Researcher: This site asks a binder to cover a patch of leucine-rich helices while accommodating the lysines and arginines around it. The target is an SCP2 domain-containing protein from a Thermoprotei archaeon.

Target: MSVRLKLLSILPKLMAVGLRRFNSLLNEFPEARTRSMVLRLYDAAGNQVAFWLGFEGDRPVVKEVDPRNPPFATTEVSMHIDVFLKILKGRLDFRAAYLYDLIDIKSNDGLPSTYHILLWSAFWDRLVELLR

Starting minibinder: MTPAEQKRANEAEVEALYRESERVKAALRAVEASPGAGTPAGKRRHADLVLSLLVINMKIFTIFLKAGATEASVDRLNRNVDELVDFNARS

The predicted pose of the binder on its target:
Amino acid sequence: MSVRLKLLSILPKLMAVGLRRFNSLLNEFPEARTRSMVLRLYDAAGNQVAFWLGFEGDRPVVKEVDPRNPPFATTEVSMHIDVFLKILKGRLDFRAAYLYDLIDIKSNDGLPSTYHILLWSAFWDRLVELLR
Amino acid sequence: MTPAEQKRANEAEVEALYRESERVKAALRAVEASPGAGTPAGKRRHADLVLSLLVINMKIFTIFLKAGATEASVDRLNRNVDELVDFNARS
Repeated sequence: MSVRLKLLSILPKLMAVGLRRFNSLLNEFPEARTRSMVLRLYDAAGNQVAFWLGFEGDRPVVKEVDPRNPPFATTEVSMHIDVFLKILKGRLDFRAAYLYDLIDIKSNDGLPSTYHILLWSAFWDRLVELLR
Repeated sequence: MTPAEQKRANEAEVEALYRESERVKAALRAVEASPGAGTPAGKRRHADLVLSLLVINMKIFTIFLKAGATEASVDRLNRNVDELVDFNARS
């Protein structure tokens, strides 16, 4: 396993702590309790890492998962690691990334992909604020 | 700045962040041991320190993701993050 992929595998722990500190997300987005996301990050060499983000009751959960056989999620999002880094640093807006075809989004619950983008963009905005 | 100079600057920043991490962890242990640990003020202080520790680890992670890392440096970060997870669980 590459050093870069080993590094990315730390991210679920960091995200889980951050999400527990932002309980206000549940109050702002009560619908999030029944929704989930698989986030796939890839590079040009074909290496991939994936995370499942969701809720157990009111508690947000983040887990590393198999990118080739992830568990069910209402939303699947895929992007190049460099795109993810730009979003994380606040250099690229998540919604703009979607509009520019820099991310691939698949809806698995019958709702439009744009619904999931709006829900999860607030999550990303809060994570970016933590890095400031 | 040359690539070598940038690498040295990144390494110095990471070591400064680890030093700050040690100060925050010491403060966390002190709060947990204090008579006021269970009070609302003690709980707020603990939560603020956990958030500070999260931010420090996110900064180190971001430096490594952008500039690269070694297996040893990733293992060190992972151990520091495991301590963060433990402190968070005691919140």

Modeller: The structures and their effects on binding are all computed, not measured. Each mutant is compared with the parent, the best design so far.

Researcher: What about tyrosine in place of Phe61, which rests on target Leu7, Leu8, Leu11 and Leu14 from binder helix 2?

Modeller: Predicted binding is weaker. Tyrosine trades target Leu8 for Ile10 and Leu131, while binder Leu65 loses target Leu8 and Leu85. A hydroxyl probably suits this oily pocket poorly.

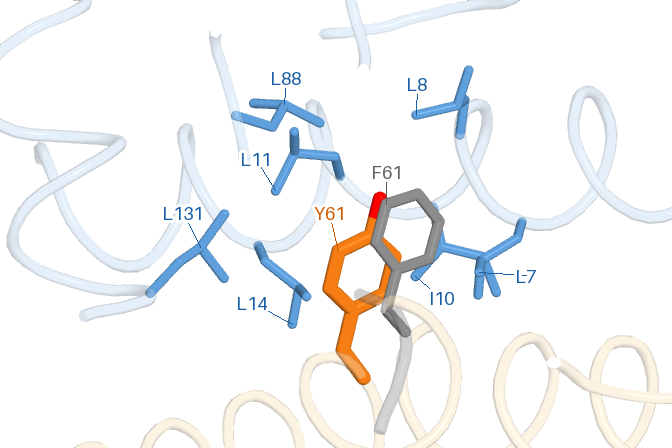
Tyrosine in place of Phe61 among target Leu7, Leu8, Leu11 and Leu14, with the old side chain gray, the new one orange and target residues blue. The close-ups each come from a single predicted structure, whose polar contacts are dashed; a bond that most other predictions lack is treated as absent in the text.

Researcher: And leucine in place of Phe61, among the same leucines?

Modeller: That is predicted to impair binding. It reaches only target Leu7 and Leu11, suggesting an underfilled pocket, and binder Asp75 loses its salt bridge to target Lys6.

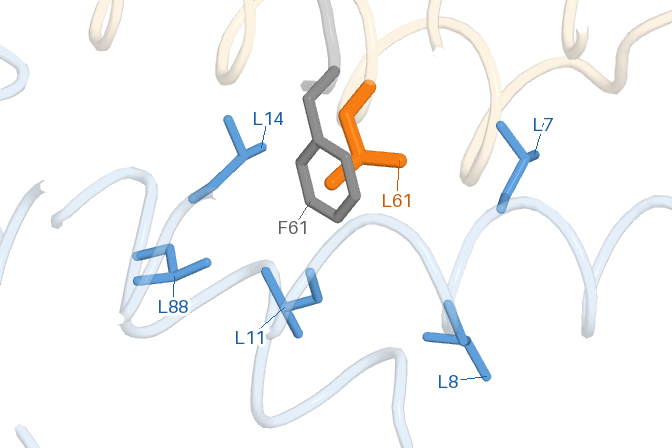
Leucine in place of Phe61, with target Leu7, Leu8, Leu11 and Leu14.

Researcher: In helix 3, what about valine in place of Leu84, which touches target Val17?

Modeller: The mutant is a poorer predicted binder. That contact survives, though the shorter, branched side chain may fit less snugly.

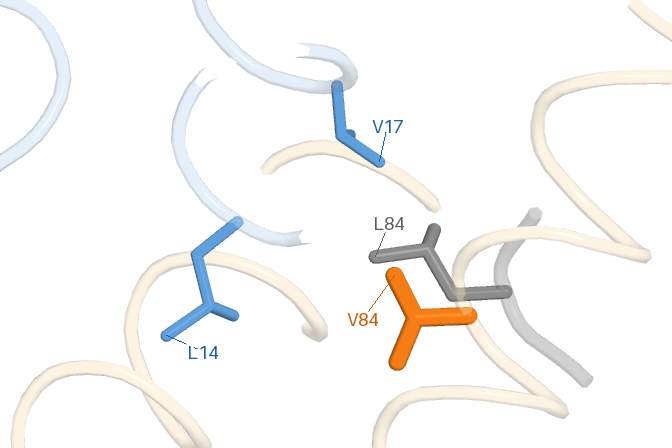
Valine in place of Leu84, with target Leu14 and Val17.

Researcher: Tyrosine in place of Val81, which sits against target Ile10, Lys13 and Leu14?

Modeller: It is far less likely to bind, by the model. Tyrosine keeps those neighbours, but contacts elsewhere disappear, including binder Asn88's hydrogen bond to target Arg21. The ring may wedge the surfaces apart.

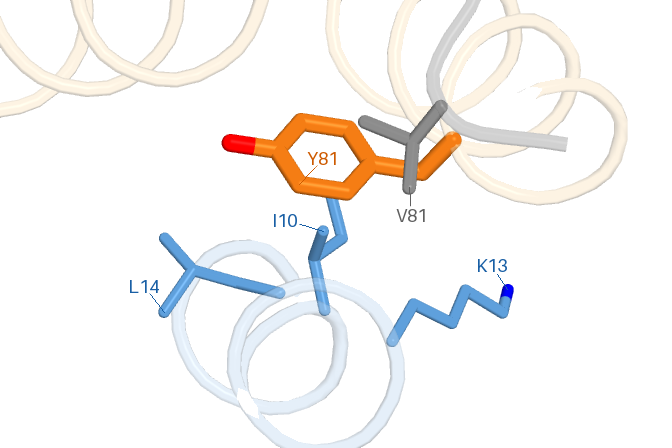
Tyrosine in place of Val81, with target Ile10, Lys13 and Leu14.

Researcher: Glutamate in place of Asp48, a helix 2 residue with no lasting target contact?

Modeller: Predicted binding is about the same, so the parent stays. Glutamate keeps the charge and likewise finds no steady partner.

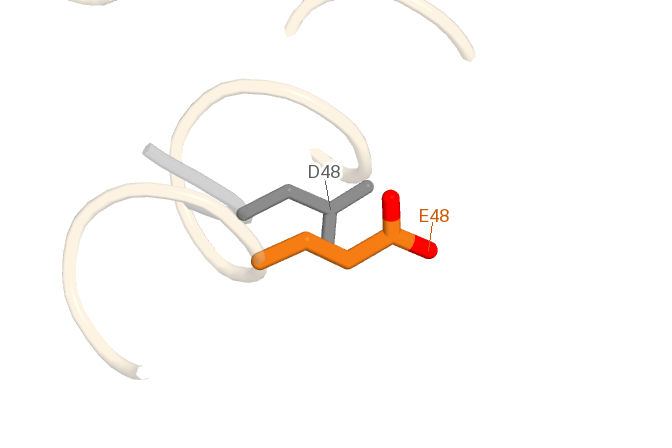
Glutamate in place of Asp48, with no target residue near enough to draw.

Researcher: Phenylalanine in place of Leu65, which meets target Leu7, Leu8 and Leu85 from helix 2?

Modeller: This is expected to reduce affinity. The ring lies against target Leu85 and Lys89, abandoning Leu7 and Leu8, perhaps because it cannot fit where leucine does.

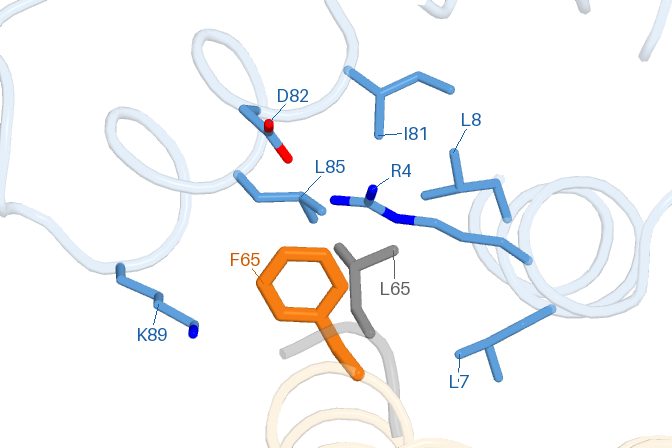
Phenylalanine in place of Leu65, with target Leu7, Leu8, Leu85 and Lys89.

Researcher: Glutamate in place of Leu51, which only grazes target Leu130 from helix 2?

Modeller: The mutant is a better predicted binder and becomes the parent. Glutamate settles against target Leu130, while binder Lys66 comes near the similarly charged target Arg91. These contacts hardly explain the gain, though an acid may suit the site's positive rim.

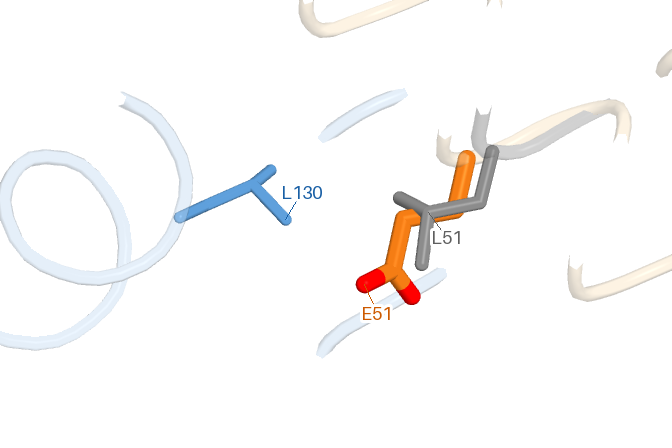
Glutamate in place of Leu51, with target Leu130.

Researcher: What about asparagine in place of Ala69 with isoleucine in place of Glu71? The loop alanine brushes target Val3, and the helix 3 glutamate pairs with target Lys6.

Modeller: Predicted binding is much weaker. Asparagine skims target Val3 and Leu7, and isoleucine leans on Val3. Losing the salt bridge is a plausible cause, but neither edit is isolated.

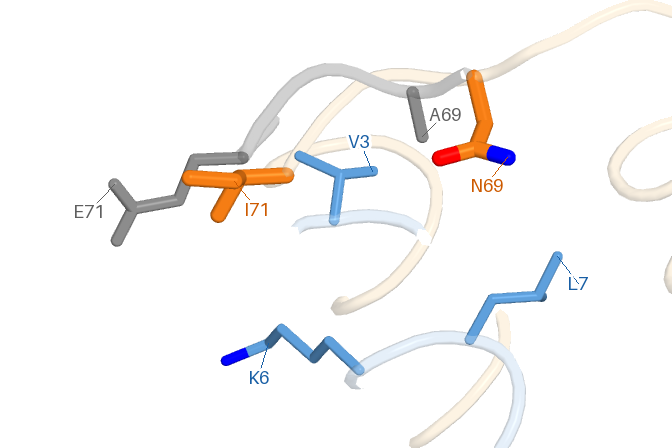
Isoleucine in place of Glu71 and asparagine in place of Ala69, with target Val3, Lys6 and Leu7.

Researcher: Isoleucine in place of Thr62, which touches target Leu88 from helix 2?

Modeller: That is expected to enhance affinity, and it carries forward. Isoleucine keeps target Leu88 and adds Lys89. It retains threonine's branching without the hydroxyl, probably a better match for leucine and lysine's hydrocarbon stem.

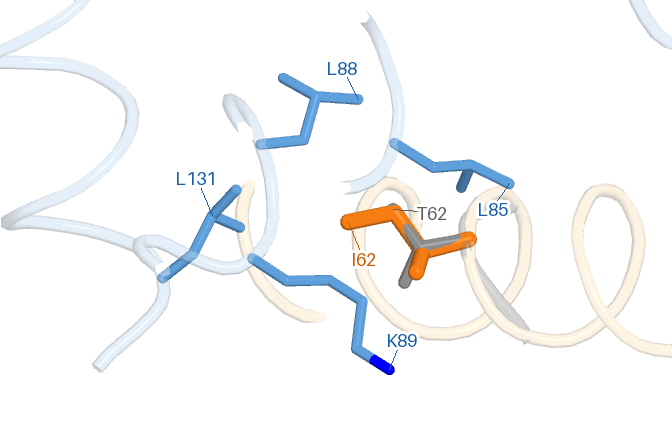
Isoleucine in place of Thr62, with target Leu88 and Lys89.

Researcher: Tyrosine in place of Met58, plus glutamate in place of Ser91? The helix 2 methionine spans target Leu14, Leu88 and Leu131; the terminal serine grazes target Arg20 and Arg21.

Modeller: Together they are predicted to impair binding severely. Glutamate forms a salt bridge with target Arg21, but tyrosine retains only Leu131. Losing methionine's flexible fit may outweigh the new pairing, though the edits' effects cannot be separated.

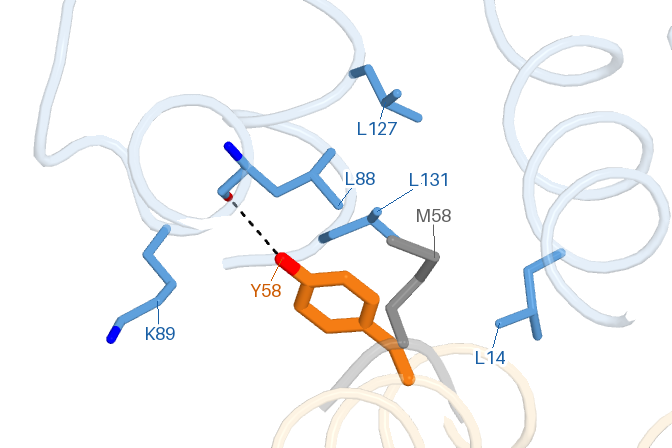
Tyrosine in place of Met58, with target Leu14, Leu88 and Leu131.

Researcher: In helix 2, alanine in place of Val55 with glutamate in place of Lys66? The valine contacts target Leu130, and the lysine sits near target Lys89.

Modeller: The mutant is more likely to bind, by the model, and is the new parent. Alanine still touches target Leu130, although binder Glu51 no longer does. Glutamate lies along target Leu85 and Lys89, forming a salt bridge with the latter. Turning repulsion into attraction is an appealing explanation, but alanine may contribute too.

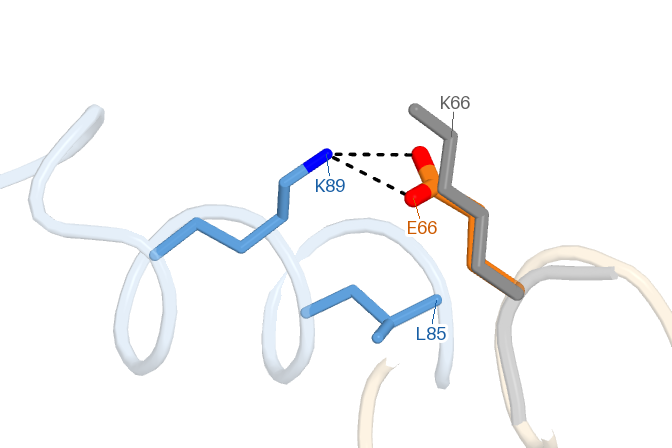
Glutamate in place of Lys66, with target Leu85 and Lys89.

Researcher: Aspartate in place of Glu66, which has that salt bridge and packing?

Modeller: Predicted binding holds level, and glutamate stays. Aspartate keeps the bridge and target Leu85 but packs less against Lys89, suggesting charge matters more than length.

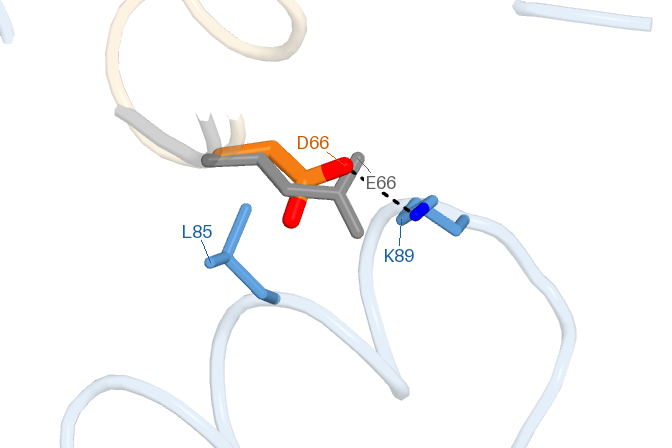
Aspartate in place of Glu66, with target Leu85 and Lys89.

Researcher: In helix 3, alanine in place of Val74 and lysine in place of Leu84? The valine touches target Lys6 and Leu7, the leucine target Val17.

Modeller: This is a far poorer predicted binder. Alanine keeps only target Leu7. Lysine retains Val17 and hydrogen-bonds to the target backbone at Lys13 and Leu14. New salt bridges to target Arg20 and Arg21 elsewhere do not compensate. Lost packing, a partly buried charge, or both could be responsible.

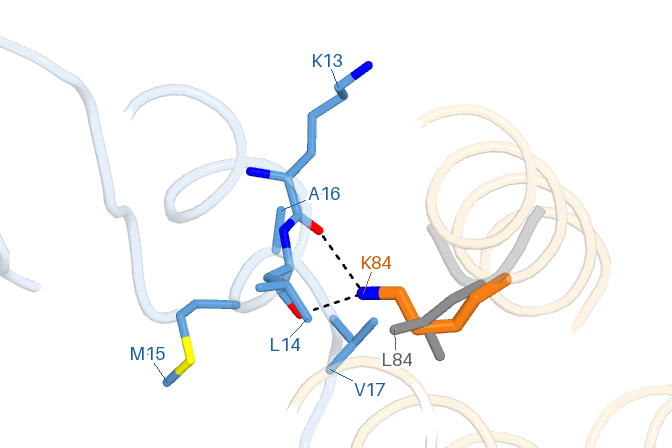
Lysine in place of Leu84, with target Lys13, Leu14 and Val17.

Researcher: Aspartate in place of Glu66, target Lys89's partner, together with serine in place of Thr70, a loop residue skimming target Val3?

Modeller: Expected affinity is essentially unchanged, as is the parent. The salt bridge persists, and serine is as marginal a contact as threonine.

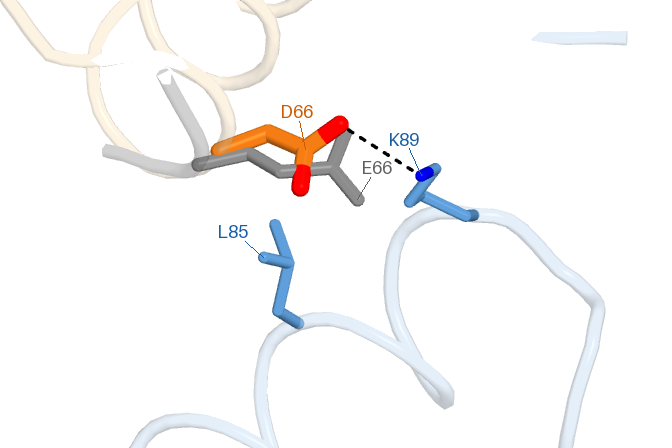
Aspartate in place of Glu66, with target Leu85 and Lys89.

Researcher: How does tyrosine in place of Phe61 fare in this parent, where the ring still meets target Leu7, Leu8, Leu11 and Leu14?

Modeller: Predicted binding is much weaker. Tyrosine hydrogen-bonds to the backbone of target Leu7 and again exchanges Leu8 for Ile10. The bond apparently cannot repay the cost of fitting a hydroxyl here.

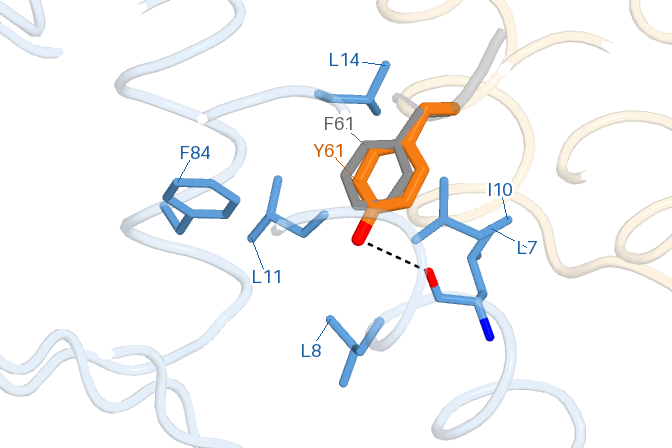
Tyrosine in place of Phe61, with target Leu7, Leu8, Ile10, Leu11 and Leu14.

Researcher: Valine in place of Ala47, which brushes target Arg21 from helix 2, with threonine in place of Phe61 in the leucine pocket?

Modeller: The pair is expected to reduce affinity. Valine still only brushes target Arg21, threonine scarcely reaches the pocket walls, and nearby packing thins. An underfilled pocket fits the leucine result, though valine's share is unknown.

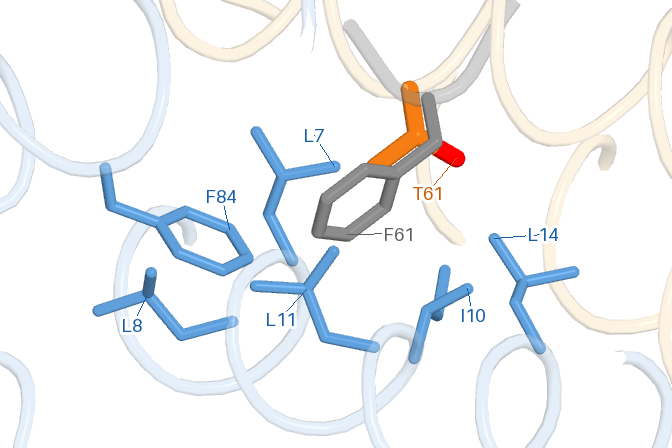
Threonine in place of Phe61, with target Leu7, Leu8, Ile10, Leu11 and Leu14.

Researcher: Alanine in place of Val50 with isoleucine in place of Leu77? They touch target Arg21 from helix 2 and target Ile10 from helix 3, respectively.

Modeller: The mutant is about as likely to bind, by the model, so neither edit is kept. Alanine loses contact and isoleucine only grazes target Leu7 and Ile10. Gains elsewhere, such as binder Glu51 meeting target Leu130, may offset the losses.

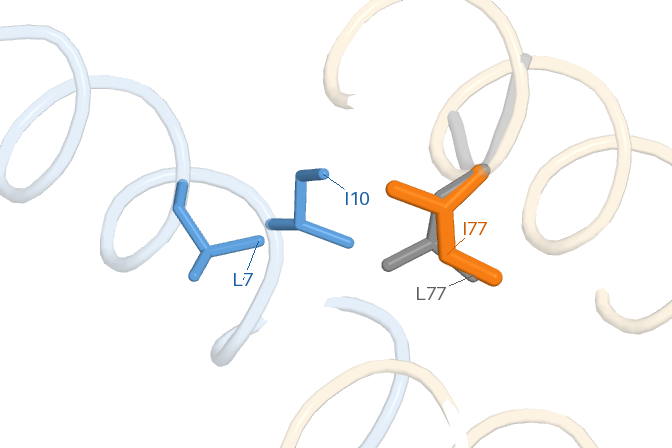
Isoleucine in place of Leu77, with target Leu7 and Ile10.

Researcher: Which design is best overall?

Modeller: The one carrying Glu51, Ala55, Ile62 and Glu66. Its predicted binding is far stronger than the starting design's, and the interface is modelled with confidence.

Final minibinder: MTPAEQKRANEAEVEALYRESERVKAALRAVEASPGAGTPAGKRRHADLVESLLAINMKIFIIFLEAGATEASVDRLNRNVDELVDFNARS

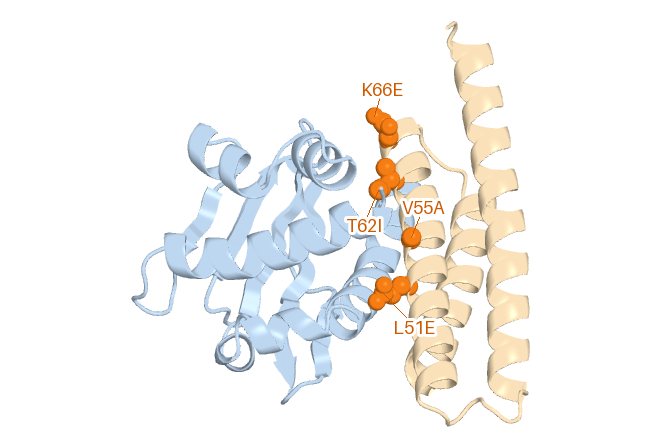
The final complex, with the target pale blue, the binder pale orange and side chains that differ from the start as orange spheres.

Researcher: So what does this target want?

Modeller: The predictions favor a closely fitted hydrophobic core. On the binder, that means phenylalanine at 61 among the target's leucines, leucine at 65 and 84, compact valine at 81, isoleucine at 62 against target Leu88, and probably methionine at 58.

Around that core they favor acids: binder Glu51, either glutamate or aspartate at 66 facing target Lys89, and retained salt bridges from binder Glu71 and Asp75 to target Lys6 and from binder Asp82 to target Lys13, although those bridges' individual worth is uncertain.

They disfavor a hydroxyl or smaller side chain at binder position 61, rings at 65 and 81, and probably lysine at 66 or 84. An added salt bridge or hydrogen bond is not predicted to rescue disturbed core packing.